Researcher: The target is a bacterial protein containing a polymerase beta nucleotidyltransferase domain, and the binder is a nanobody, numbered sequentially along its chain.

Target sequence: MPFGLPPKIIDAIQAYFKQYPEVECVKVYGSRAMGTEKPGSDIDLAIFSNQDKTILVGKILGELEELSTPYLFDVTDYAKIEHPPLKDHIDRVGKIIYKKK

Starting nanobody: QVQLVESGGGLVQAGGSLRLSCAASGYTDSITVMGWFRQAPGKEREGVAAMTSKRGRTLYADSVKGRFTISRDKGKNTVYLQMDSLKPEDTATYYCAAQLRGSPKLTYSHWGQGTQVTVSS

In silico complex, binder last:
Amino acid sequence: MPFGLPPKIIDAIQAYFKQYPEVECVKVYGSRAMGTEKPGSDIDLAIFSNQDKTILVGKILGELEELSTPYLFDVTDYAKIEHPPLKDHIDRVGKIIYKKK
Amino acid sequence: QVQLVESGGGLVQAGGSLRLSCAASGYTDSITVMGWFRQAPGKEREGVAAMTSKRGRTLYADSVKGRFTISRDKGKNTVYLQMDSLKPEDTATYYCAAQLRGSPKLTYSHWGQGTQVTVSS
Repeated sequence: MPFGLPPKIIDAIQAYFKQYPEVECVKVYGSRAMGTEKPGSDIDLAIFSNQDKTILVGKILGELEELSTPYLFDVTDYAKIEHPPLKDHIDRVGKIIYKKK
Repeated sequence: QVQLVESGGGLVQAGGSLRLSCAASGYTDSITVMGWFRQAPGKEREGVAAMTSKRGRTLYADSVKGRFTISRDKGKNTVYLQMDSLKPEDTATYYCAAQLRGSPKLTYSHWGQGTQVTVSS
């Protein structure tokens, strides 16, 4: 299973982001990207936007919580990361879960 | 319809504290997140803090972490922003914002009128 997630959870995440043209891609990072996850591990998402850079992470997190899944999400706007170790981690291990067609 | 009303702004000396309130009314069951934004003259509006409706997860701008705290009442229709250790750089108009379930844009759809916070040195 990709990212240690059931296919229907992956599908729900992709369908959620498909509704937003501003989102160019979304990468999973953290344990689920490295294959070290536990069943209860968070789903860590980095959002990559187009030139319109105002991504409201709070809106995304609030709406992802409505998906009726047992998983906790962590959402980061890649363009606004100011913490170099986090940005480096995402660059090294991040794997695409959603890409705009 | 959702309406947002802010209160609690004012003039305070550096190092002081203020508590902002935002009361939501109308079809509040549709709200997925409430948050605070601020805008200083000549600057872009920036996010300050947010709280998700379902799980109560909190998010903060780096510039306010450790100094500002977002919270809500039991009914989840009022959010508060406790602002401690205020600096002159925190001077701005503070806006409450909410997003409704199913909104098609990655911007908040509902905004309060704003409340002024002025921090003097």

Where is the site?

Modeller: It centres on the target's helix from V57 to E66, which offers hydrophobic patches, the positive K59 and several glutamates. Nearby are Y20, E22 and L56 in loops, and L72 and F73 in a strand. All structures and binding outcomes here are predictions, with no affinity measurements behind them.

Researcher: What happens with V33Y in CDR1 and L106E in CDR3?

Modeller: Predicted binding is much weaker, and the candidate cannot be placed reliably. In the starting design, V33 rests against target G58 and K59, and L106 against target Y20, E22, K59 and I60. Glutamate would bring a negative charge near E22, and tyrosine may crowd the helix. Either could be responsible.

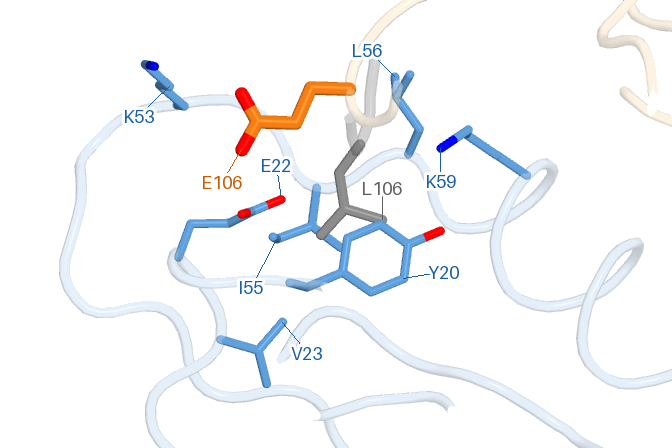
L106E beside target Y20, E22 and K59, with the old side chain gray, the new one orange and target residues blue. The close-ups each come from a single predicted structure, whose polar contacts are dashed; the text follows the consensus of the predictions, so the two can differ.

Researcher: What about V33L, with K105G in CDR3?

Modeller: This pair is predicted to strengthen binding and becomes the current lead. Leucine keeps the contact with target G58 and trades K59 for the hydrophobic L56. Position 105 hydrogen-bonds to target K59 through its backbone, which glycine can still do. New backbone hydrogen bonds join binder G102 to target E63 and binder L106 to target L56, although L106 loses contact with target K59. Glycine may let the loop settle differently, but the mutations' effects cannot be separated.

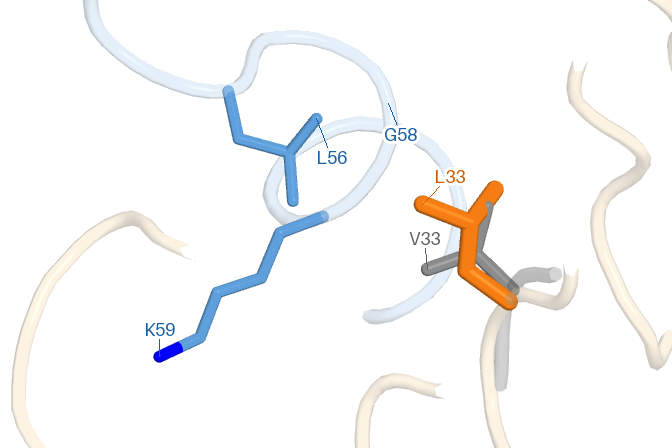
V33L beside target L56, G58 and K59.

Researcher: And R101Q with Y108N, both in CDR3?

Modeller: Predicted binding is stronger, so both carry forward into the current lead. Glutamine still lies against target E66 but gives up arginine's salt bridge, and asparagine only grazes target L56, which binder L33 also leaves. Elsewhere, binder K54 gains a hydrogen bond to target S68, T32 reaches target G62, and L106 regains target K59. The local contacts don't explain the gain, though these wider shifts might.

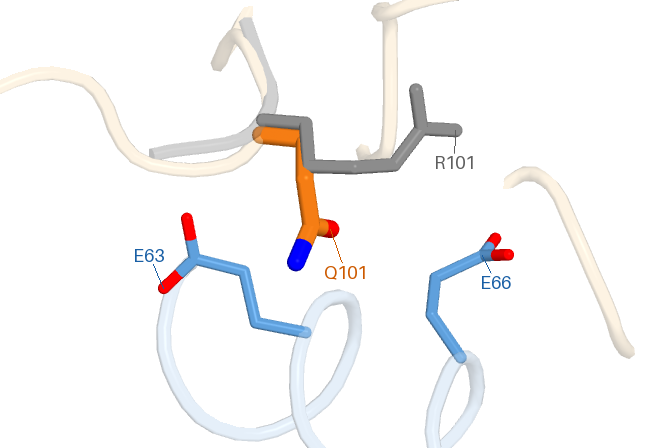
R101Q beside target E63 and E66.

Researcher: How does L59F in CDR2 fare with G102S in CDR3?

Modeller: The candidate is expected to be a much weaker binder, with no dependable placement. In the current lead, binder L59 just brushes target G58 and L61, while G102 makes its backbone bond to target E63. Serine may restrict the loop shape that bond needs, though the bulkier phenylalanine could contribute.

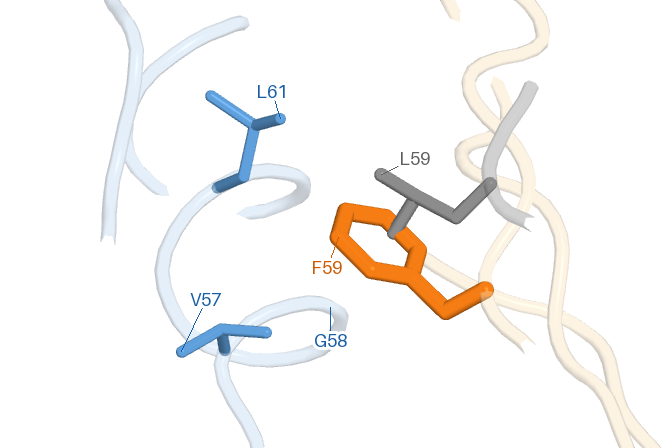
L59F beside target V57, G58 and L61.

Researcher: What of K54T in CDR2 with G102V?

Modeller: Predicted binding is far weaker, and the position on the target is again uncertain. The long, positive K54 lies along target E65 and E66 and hydrogen-bonds to S68. Threonine lacks that reach and charge, while branched valine may distort the loop at 102.

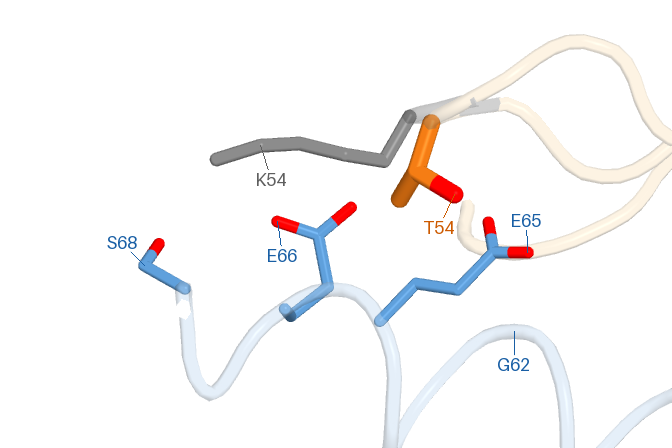
K54T, with the variant laid onto the earlier design's pose, beside target E65, E66 and S68.

Researcher: Suppose the mutations are T32S in CDR1 and G102A.

Modeller: They are predicted to weaken binding greatly. Threonine touches target G62 and E63, but serine keeps only G62. Alanine loses the backbone bond to target E63 and merely skims it and Y20. Three different replacements for G102 now accompany large losses, suggesting that glycine matters, though each comes with another mutation.

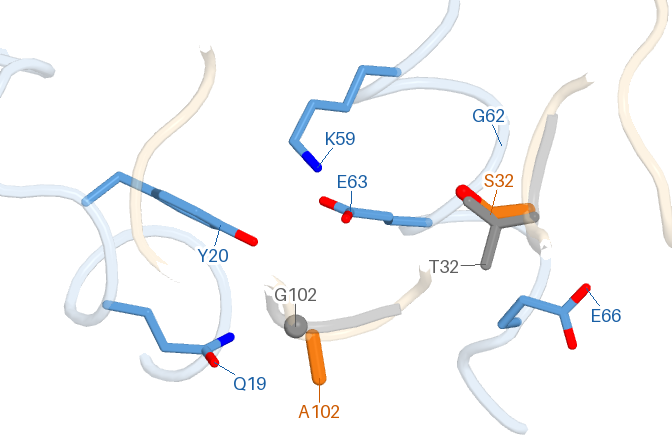
T32S and G102A beside target Y20, G62 and E63.

Researcher: What do L106F and T107I do in CDR3?

Modeller: Predicted binding is much weaker. L106 nestles among target Y20, E22, I55, K59 and I60, with backbone bonds to E22 and L56. Phenylalanine retains only a faint touch on L56, perhaps because its rigid ring cannot fit. Isoleucine loses T107's contact with target K53, and binder K54 and S103 each lose a hydrogen bond.

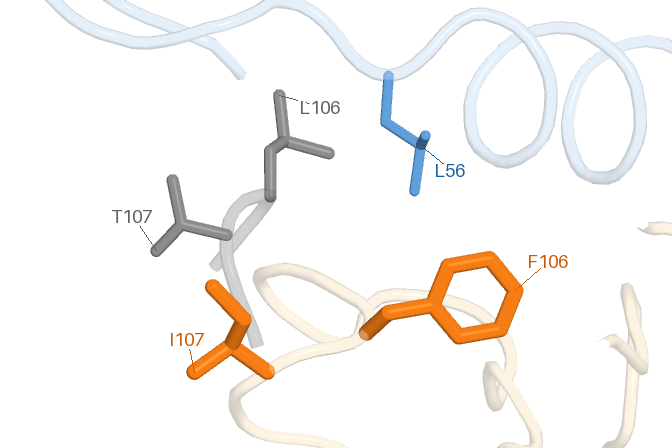
L106F and T107I beside target L56, with the old binder laid onto the new pose.

Researcher: And T32P with L106I?

Modeller: This candidate is expected to be a weaker binder. Isoleucine keeps most of leucine's neighbours but loses target K59 and the backbone bond to L56, and binder G102 loses its bond to target E63. Proline adds a contact with target E66. Branching close to the backbone at 106 may unsettle CDR3, although proline's stiffness could also matter.

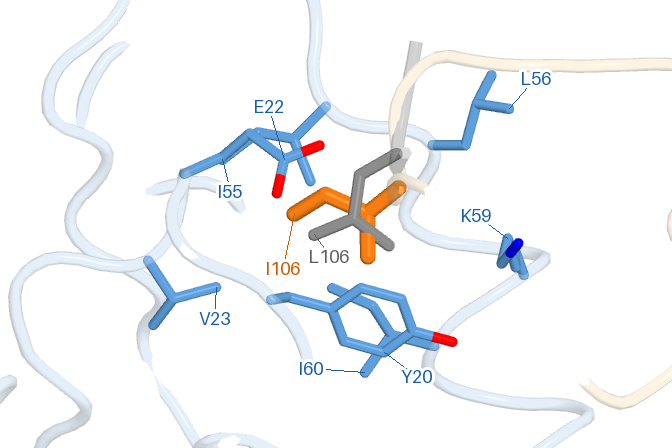
L106I beside target Y20, E22, I55, L56, K59 and I60.

Researcher: How about L59S, with S103Y in CDR3?

Modeller: The pair is predicted to weaken binding sharply. Serine at 59 gives up leucine's light contact with the target helix. Binder S103 hydrogen-bonds to target K59 through both backbone and side chain, but tyrosine keeps only the backbone bond, probably because its hydroxyl sits too far out. The neighbouring G102 also loses its bond to target E63.

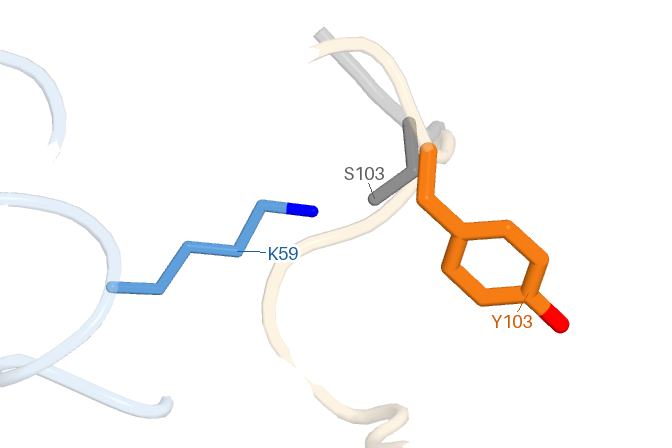
S103Y beside target K59.

Researcher: What comes of L33R with R57K in CDR2?

Modeller: Predicted binding is far weaker, and no reliable arrangement emerges. Binder L33 sits against target G58, where arginine would put a bulky positive group near target K59. Binder R57 hydrogen-bonds to the backbone of target F73, which the shorter lysine may not reach.

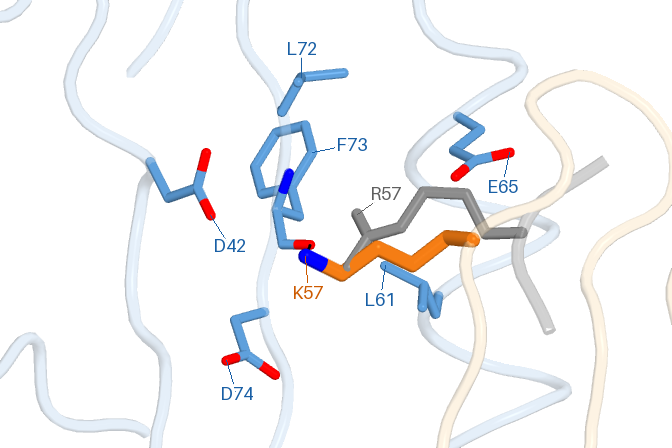
R57K beside target L61, E65, L72, F73 and D74.

Researcher: And R57E with S103Y?

Modeller: It is expected to be a much weaker binder, also without a trustworthy placement. Glutamate cannot donate a hydrogen bond as arginine does to target F73, and it brings negative charge toward target E65. Tyrosine again replaces the serine that bonds to target K59, so the cause remains ambiguous.

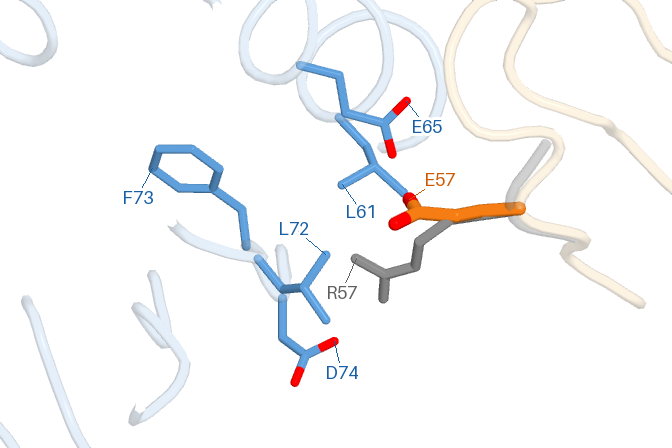
R57E, with the variant laid onto the earlier design's pose, beside target E65, F73 and D74.

Researcher: What happens in CDR1 with T32G and L33S?

Modeller: Predicted binding is weaker. Glycine loses target E63 and hardly reaches G62, while serine only brushes target G58 and K59. Binder K54 gains a salt bridge to target E66 but loses its close fit along E65 and E66 and its bond to S68. The smaller residues probably leave the helix less well covered.

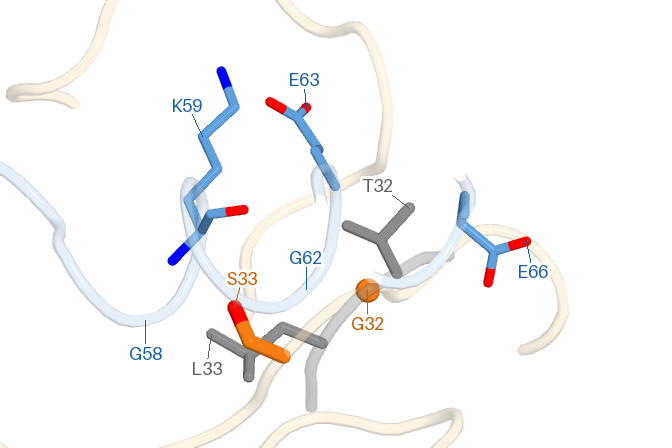
T32G and L33S beside target G58, K59, G62 and E63.

Researcher: How do T32H and K54R compare?

Modeller: They are predicted to weaken binding substantially. Histidine trades target G62 for K59 and hydrogen-bonds to E63, while arginine swaps the bond to target S68 for a salt bridge with E66. However, binder R55 loses its bond to the backbone of target T69, G102 loses its bond to target E63, and framework D62 comes near the like-charged target E82. The new polar contacts seem to come at the expense of the wider fit.

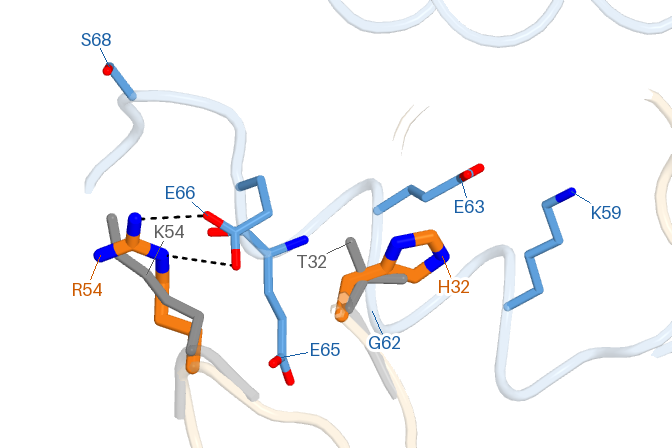
T32H and K54R beside target K59, E63, E65, E66 and S68.

Researcher: What about Q99A and N108Y in CDR3?

Modeller: This candidate is expected to be a stronger binder and takes over as the current lead. Alanine keeps glutamine's contact with target K59, and the restored tyrosine lies against target L56. Binder L33 regains L56 too, and binder L59 settles against target G58. Covering the hydrophobic L56 plausibly helps, although alanine's share is unknown. The gain comes despite binder L106 leaving target K59 and binder D62 approaching target E82.

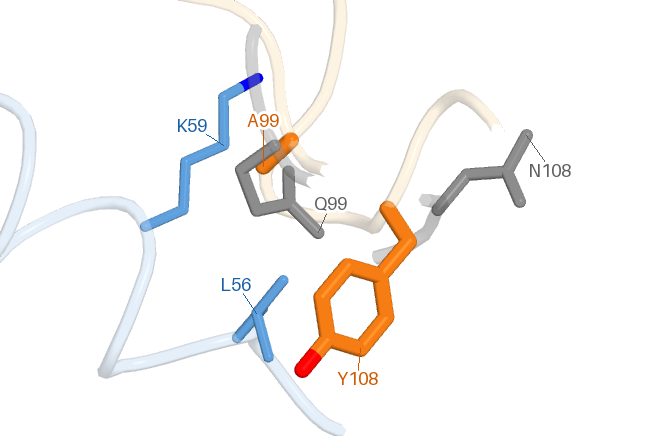
Q99A and N108Y beside target L56 and K59.

Researcher: And T32I with P104S in CDR3?

Modeller: Predicted binding is essentially unchanged, so the current lead stays. Isoleucine adds target K59 and E66 to threonine's G62 and E63, while position 104 only skims K59 as either proline or serine. A larger hydrocarbon side chain may gain little among charged neighbours.

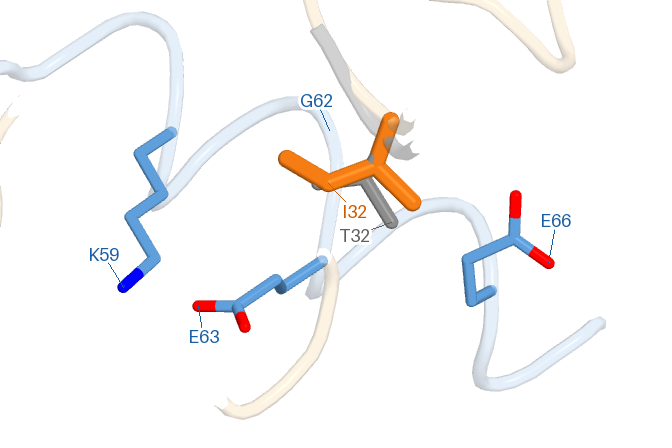
T32I beside target K59, G62, E63 and E66.

Researcher: What do L33I and L59F give?

Modeller: The combination is predicted to weaken binding. Isoleucine keeps target G58 but swaps L56 for K59, matching the starting valine's contacts. Phenylalanine adds target L61 to G58, yet binder K54 and R55 lose their bonds to target S68 and T69. The ring may displace CDR2, or the loss may reflect poorer cover of L56.

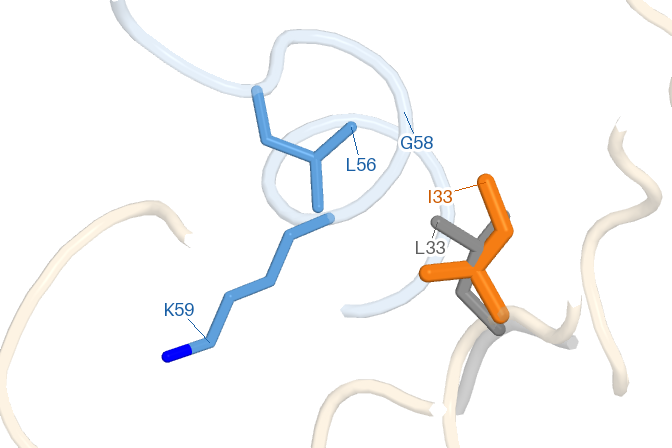
L33I beside target L56, G58 and K59.

Researcher: And L59D with Y108D?

Modeller: Predicted binding is much weaker. Aspartate at 59 leaves target G58 and finds no lasting partner, while aspartate at 108 abandons target L56 and only grazes K59. Binder L33, K54 and Q101 lose contacts too. Short, charged side chains probably suit these hydrophobic patches poorly.

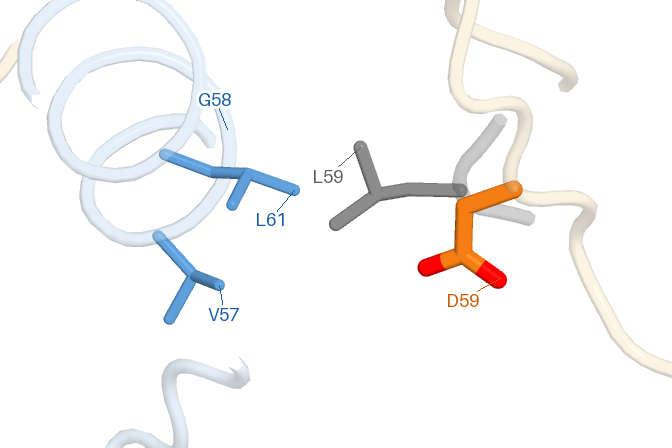
L59D beside target V57, G58 and L61.

Researcher: Which design is best overall?

Modeller: The one carrying V33L, Q99A, R101Q and K105G, with Y108 restored. Its predicted binding is much stronger than the starting design's, and its interface is modelled with confidence.

Final nanobody: QVQLVESGGGLVQAGGSLRLSCAASGYTDSITLMGWFRQAPGKEREGVAAMTSKRGRTLYADSVKGRFTISRDKGKNTVYLQMDSLKPEDTATYYCAAALQGSPGLTYSHWGQGTQVTVSS

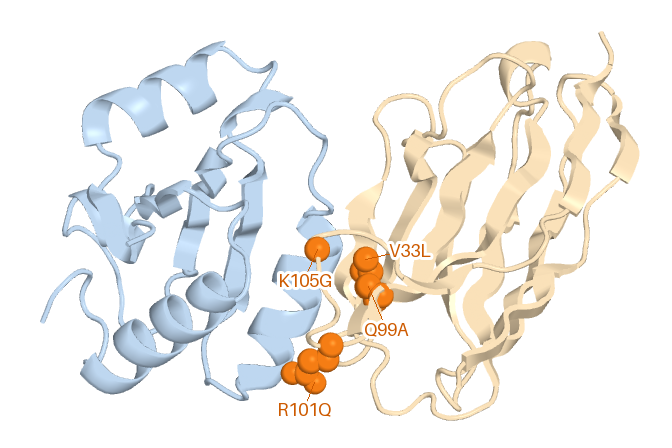
The final complex, with the target pale blue, the binder pale orange and side chains that differ from the start as orange spheres.

Researcher: What does this target want from a binder?

Modeller: Because the mutations come in pairs, single-position preferences are inferences. The predictions favor hydrophobic cover for target L56 from binder L33 and Y108, with L106 fitted among target Y20, E22, I55 and I60. They favor a compact CDR3 tip, with G102 bonding to target E63, and S103 and G105 bonding to target K59. Alanine suffices at 99, and Q101 needs no salt bridge.

In CDR2, they favor keeping hydrogen-bond donors: T52 for target E65, and the long, positive K54, R55 and R57 for target S68, T69 and F73. Threonine or isoleucine suits binder position 32, and leucine suits 59. They argue against replacing G102, placing aromatic rings at 103 or 106, putting charges on the hydrophobic patches, and adding salt bridges at the cost of existing hydrogen bonds.